Target, the bacterial addiction module toxin RelE: MTLTTLYSGQEYIISALIINRHCLVQEFLLGLDKQSEVQILSLLKRTGDNGPSINGEKFKHLKGKIYELKTRTGVRVLSFFGEGKSLILTHGFFKPSKKKLQFEIGKAAEWEKTYQEHIKTQKKEKR

Starting design, a 94-residue minibinder: EKFFSKEEIKEILEEFVKELNAEIVSITIRIRAFKSGNASYYLILVFLTAKRDDEELQIHILSEIPASKSKSSMKERRKFLKKTLSENIKRYFR

Co-folded model of the target and the binder:
Amino acid sequence: MTLTTLYSGQEYIISALIINRHCLVQEFLLGLDKQSEVQILSLLKRTGDNGPSINGEKFKHLKGKIYELKTRTGVRVLSFFGEGKSLILTHGFFKPSKKKLQFEIGKAAEWEKTYQEHIKTQKKEKR
Amino acid sequence: EKFFSKEEIKEILEEFVKELNAEIVSITIRIRAFKSGNASYYLILVFLTAKRDDEELQIHILSEIPASKSKSSMKERRKFLKKTLSENIKRYFR
């Protein structure tokens, strides 16, 4: 598991997970229709430059450490906060049922846990 | 009227990656028009995989350019693109 920087904003660095050499967020973004692509990329840029939105229709806490970025076109991207002023994106999907959302939150939570374990290991090795 | 071409962007990125002693493995360039308030913009998205030594870097560039810049001369557009792309790509190389 590694990170890639999608956008270095004035307030936050927006990063995405790389899992088994795949960036799920990148693959999701490449498959979007033009309107959805514009909306989510604009939201990522504004989030990086201004910090996460206080508007729950754009950025919402879901469960534990997991938050979602939302567009009006139905795009959802799950995330968690990383070290410093960083937001780490796990994966994206279109507006889910409640059951599917719980499943996707579970996936994001497992990846967040793995991220925290990697950060602990890196800090221990630097000492 | 022709705007920033993918080929212009690709050529500039190839120059920067070479100057930083890296090689392009893959590159995807997307250009999208959108409106925000009373202004029109182009959103430039680049997914770039570069290799330097044995390290592979996934570089993402997300830039917003006012549509008014599309009416500039080719020389002015290239200068603006080089500045914008350079500022974004330098964050990956130290």

The site on RelE combines strand residues T4 to S8 and I18, a helical surface that includes Q26, L29, L30, K34, E37, V38, L41, S42 and K45, and loop residues R21, C23 and L32. The binder faces it with three strands and a helix. All structures and outcomes here are computed predictions, and none comes from an experiment. The starting design serves as the current lead until a variant outranks it.

Binder L62, on strand 3, rests against the target's Y7, L41 and K45, so what does L62F do? The variant ranks lower. It has no reliable predicted pose, and one plausible reading is that the ring fits this space less well than leucine.

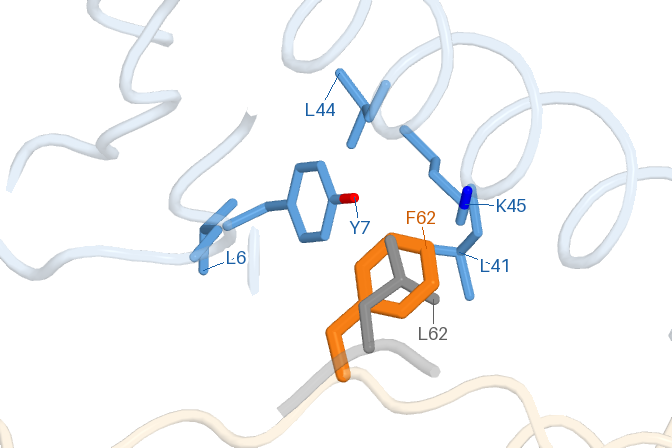
L62F beside target Y7, L41 and K45, with the old side chain gray, the new one orange and target residues blue. Here and below, any dashes link polar atoms that lie close in one sampled model; only those that persist from model to model count as bonds in the text.

How does the design respond to L20E, in binder helix 1, where the leucine makes no consistent contact with RelE? It ranks about level with the current lead and is not kept. The glutamate stays out of the interface too, which probably explains the indifference.

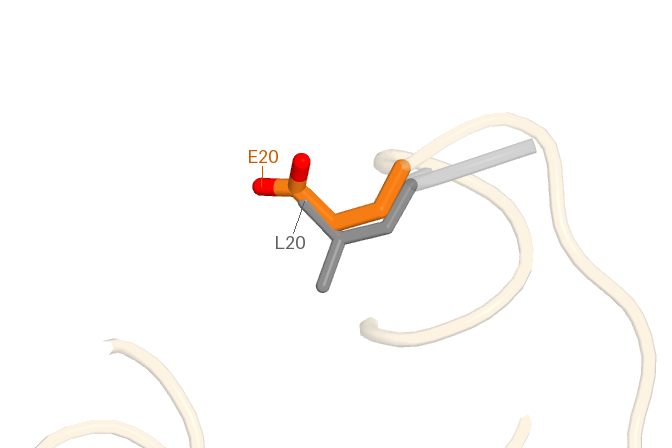
L20E, with no target residue near enough to draw.

What about H60F, replacing a strand 3 histidine that hydrogen-bonds to target T4 and Q26 and lies against T4 and L6? This swap underperforms in silico and yields no dependable pose. Phenylalanine is bulkier and cannot form those hydrogen bonds, and either difference could matter.

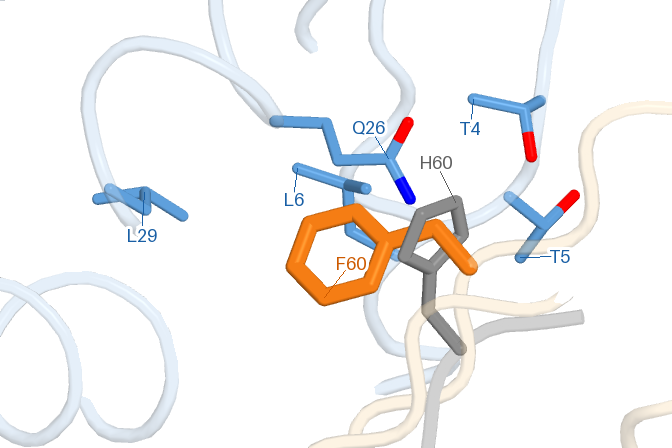
H60F near target T4, L6 and Q26.

On binder strand 2, F47 covers the target's Q26, L29 and L30. How does F47H compare? It is far inferior by the score, and its placement is uncertain. A smaller, polar ring is presumably a poor partner for two leucines.

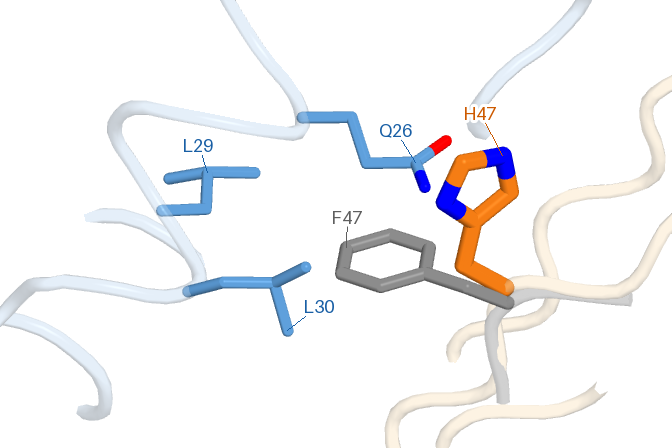
F47H laid onto the earlier pose, with target Q26, L29 and L30.

And F47L, at that same contact with target Q26, L29 and L30? It too ranks far lower, with no trustworthy pose. Taken together, the two swaps suggest that this patch needs a side chain that is both broad and nonpolar.

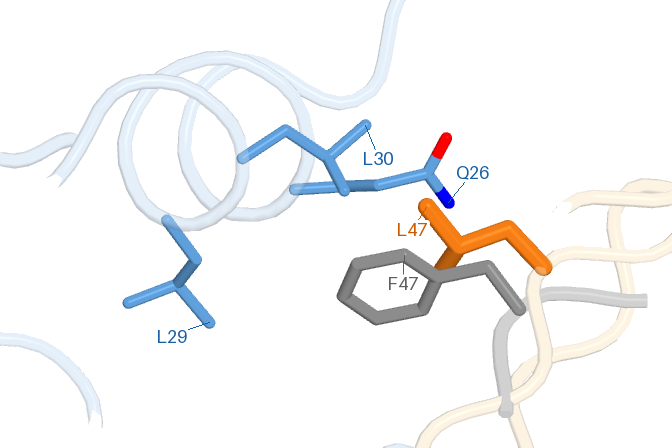
F47L facing target Q26, L29 and L30.

Back at the binder leucine that meets target Y7, L41 and K45, what follows from L62E? The variant underperforms by a wide margin, and no pose is predicted with confidence. Glutamate could in principle pair with K45, but burying a charge against Y7 and L41 likely costs more than that would repay.

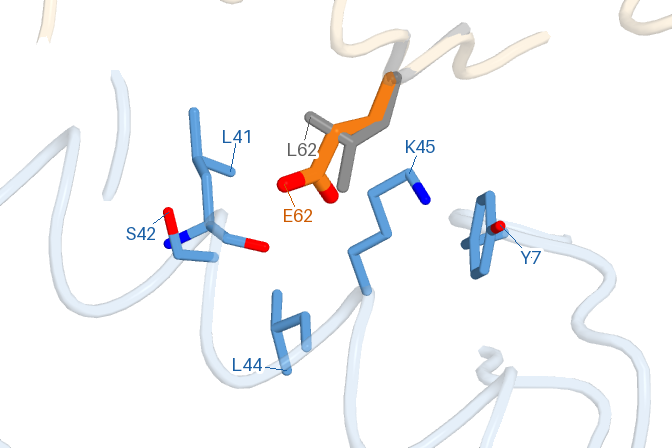
L62E laid onto the earlier pose, near target Y7, L41 and K45.

Binder R32 lies along target K34, E37 and V38 and forms a salt bridge with E37, while binder F34 touches V38 and F47 covers Q26, L29 and L30. What comes of R32F/F34L/F47H? It ranks much lower and has no convincing pose. F47H was already costly alone, so little can be concluded about the other two swaps.

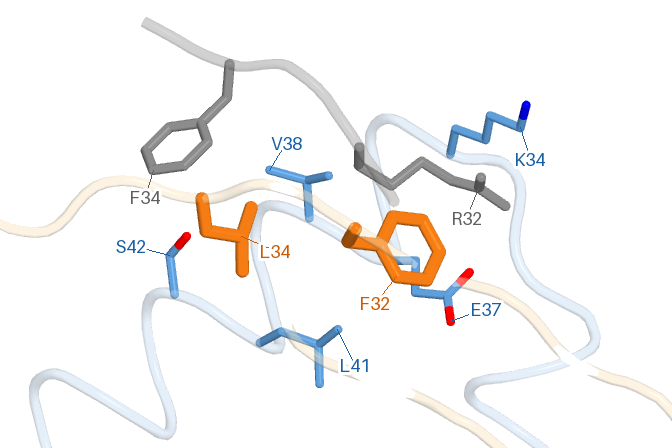
R32F and F34L near target K34, E37 and V38.

R30, on binder strand 1, leans on target L30, hydrogen-bonds to its backbone and makes a salt bridge with E37. Where does R30Q land? Far below the current lead, with its position on RelE unresolved. Glutamine is shorter and neutral, so it probably cannot span the backbone and the acid as arginine does.

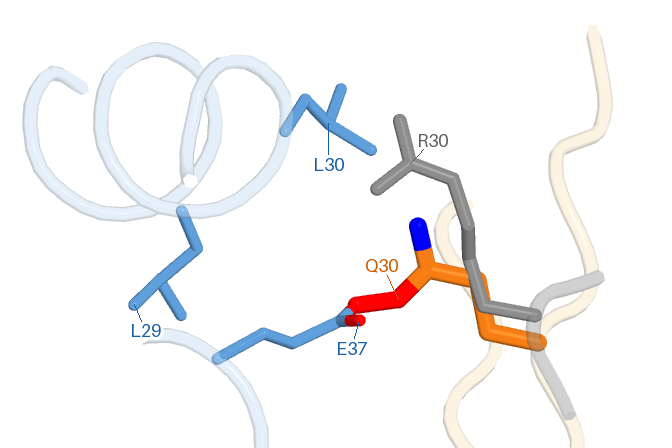
R30Q beside target L29, L30 and E37.

In binder helix 3, Y92 sits against target T5 and hydrogen-bonds to its backbone. What is the effect of Y92Q? The ranking is essentially unchanged, and the tyrosine stays. Glutamine only grazes target S8, which suggests that the tyrosine's contacts contribute little.

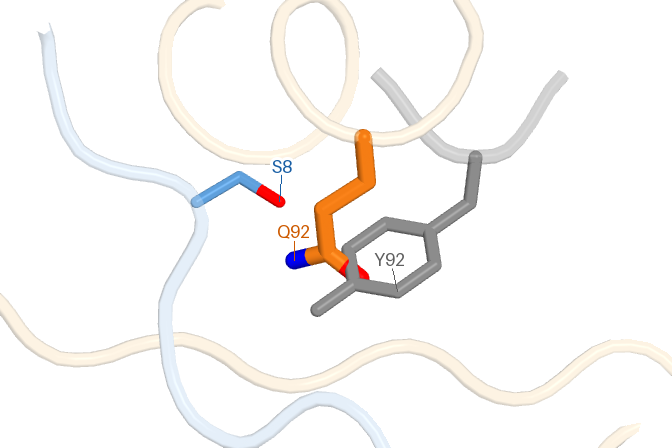
Y92Q near target S8, with the old binder laid onto the new pose.

L43, on binder strand 2, touches just L41 of the target. How does L43F fare? It outperforms in silico and becomes the current lead. The ring reaches target S42 and K45 as well as L41, and covering more of this helix is the likely benefit.

Other contacts shift with it. Binder Q58 gains a hydrogen bond to the backbone of target R21, and binder H60 settles against C23 and Q26 while losing its bond to T4. Binder L62 no longer touches K45.

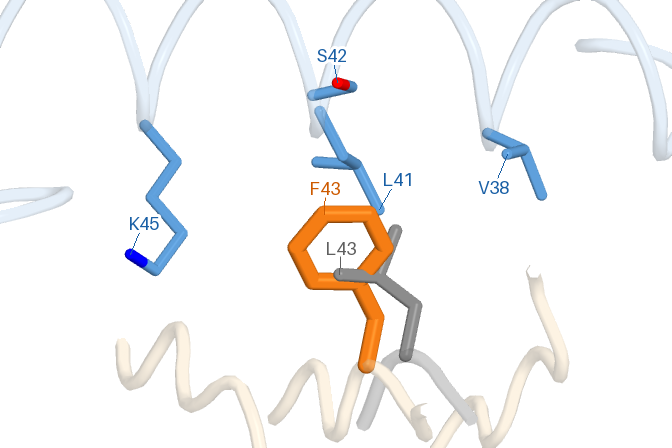
L43F against target V38, L41, S42 and K45.

What happens with R32T, replacing the binder arginine that runs along target K34, E37 and V38 and pairs with E37's charge? The variant is superior by the score and takes over as the current lead. Threonine still touches K34 and now hydrogen-bonds to E37, while binder F43 loses contact with K45 and H60 packs less against Q26. Threonine suits a strand, and removing a positive charge beside target K34 may help, especially with binder R30 already serving E37.

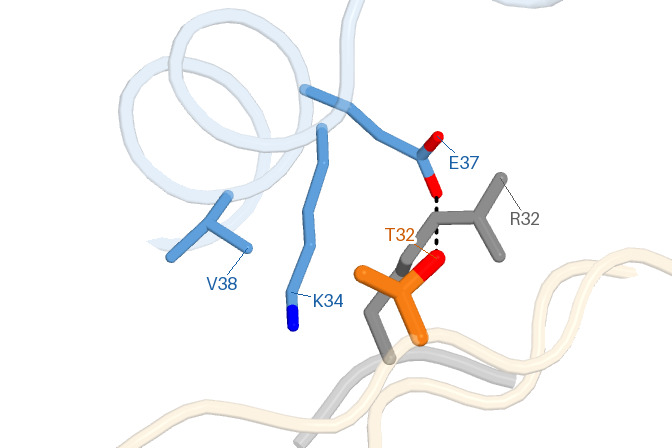
R32T near target K34, E37 and V38.

Binder Q58 makes a backbone hydrogen bond to target T4, bonds to the backbone of R21 and touches I18, whereas binder E1 and Y41 have no lasting target contact. How does E1H/Y41E/Q58L rank? Much lower, and without a credible pose. The contacts do not single out a cause, since a swap away from the interface could also disturb the binder's own fold.

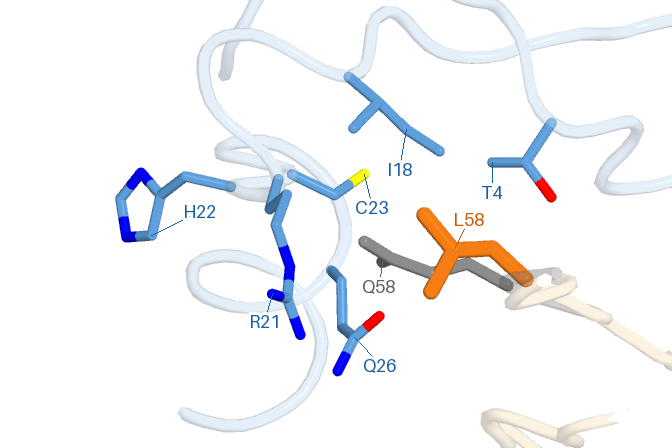
Q58L laid onto the earlier pose, with target T4, I18, R21, C23 and Q26.

Binder L62 now touches target Y7 and L41, so what does L62Y bring? A large drop in rank, again with no settled pose. With phenylalanine, glutamate and tyrosine all inferior, the position appears to call for a nonpolar side chain of moderate size.

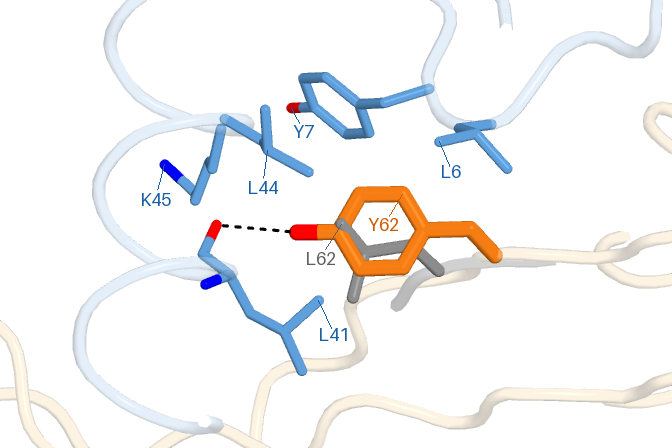
L62Y beside target Y7, L41 and K45.

Consider binder Q58, which meets target T4, I18 and R21; binder H60, which touches T4, L6 and C23 and hydrogen-bonds to Q26; and binder E76, which has no regular contact. What does Q58L/H60A/E76A give? It ranks higher, and all three swaps pass into the current lead.

L58 keeps the backbone bond to target T4 and nestles against I18, C23 and Q26. A60 touches only L6, and A76 remains out of contact. Binder R30 adds a bond to the backbone of target L32, and binder F47 trades L29 for L6.

The small alanine may leave room for its nonpolar neighbors, which would also fit the result for bulky H60F, though no swap can be credited alone. Since Q58L appears here too, its earlier poor showing may reflect E1H, Y41E or the histidine then at position 60.

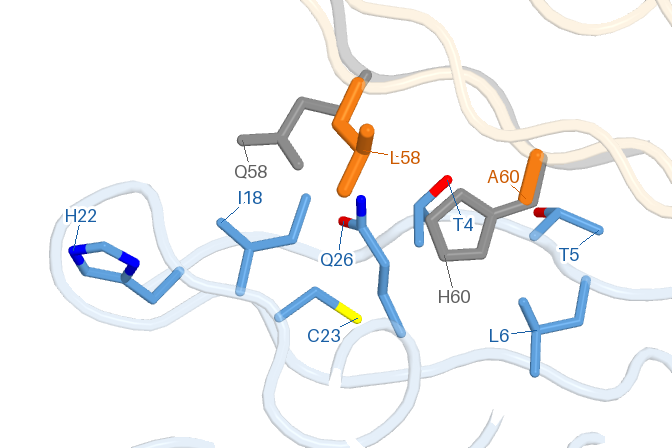
Q58L and H60A near target T4, L6, I18, C23 and Q26.

What of I59V, at a strand 3 residue that only brushes target T4? The variant ties, roughly, and is set aside. Valine makes the same faint contact, and both side chains suit a strand, so there is probably little to distinguish them.

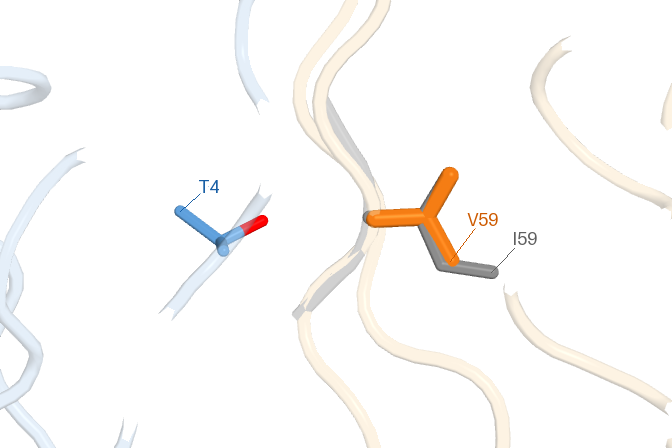
I59V near target T4.

Binder E64, also on strand 3, lies against target K45. Where does E64Q stand? About even with the current lead, which keeps its glutamate. Glutamine still touches K45, and binder R30 picks up packing against E37. The negative charge at position 64 seems dispensable.

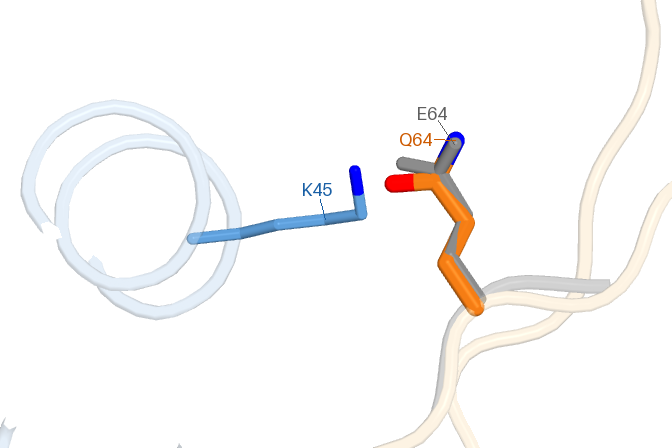
E64Q beside target K45.

The best design overall carries R32T/L43F/Q58L/H60A/E76A. It far outperforms the starting design in silico, and its interface is predicted with confidence.

Final design: EKFFSKEEIKEILEEFVKELNAEIVSITIRITAFKSGNASYYFILVFLTAKRDDEELLIAILSEIPASKSKSSMKARRKFLKKTLSENIKRYFR

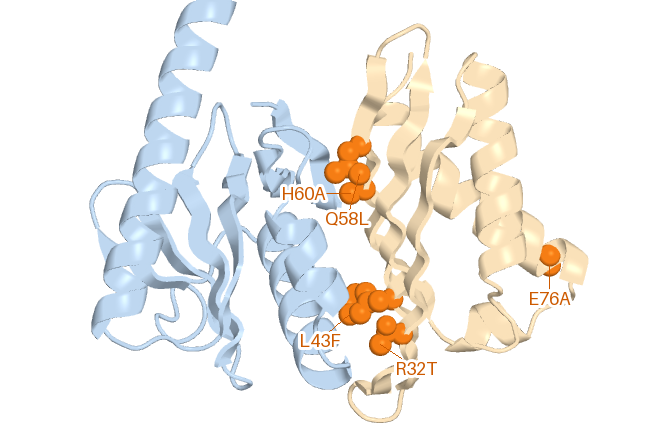
The final complex, with the target pale blue, the binder pale orange and side chains that differ from the start as orange spheres.

For this target, the predictions favor a binder sheet with a closely fitted nonpolar center. That means phenylalanine at binder position 47 over target L6, Q26 and L30, another at 43 over V38, L41 and S42, and leucine at 62 against Y7 and L41. Leucine at 58 and alanine at 60, favored only as part of a combination, cover target I18, C23, Q26 and L6, while the backbone at 58 bonds to T4.

On the polar side, the predictions favor arginine at binder position 30, linking target E37 to the backbone of L29, L30 and L32, with a compact threonine at 32 also bonding to E37. Binder positions 20, 59, 64 and 92 tolerate the swaps tried. The changes to avoid, by these predictions, are a smaller or polar side chain at 47, a ring or negative charge at 62, phenylalanine at 60 and loss of the arginine at 30.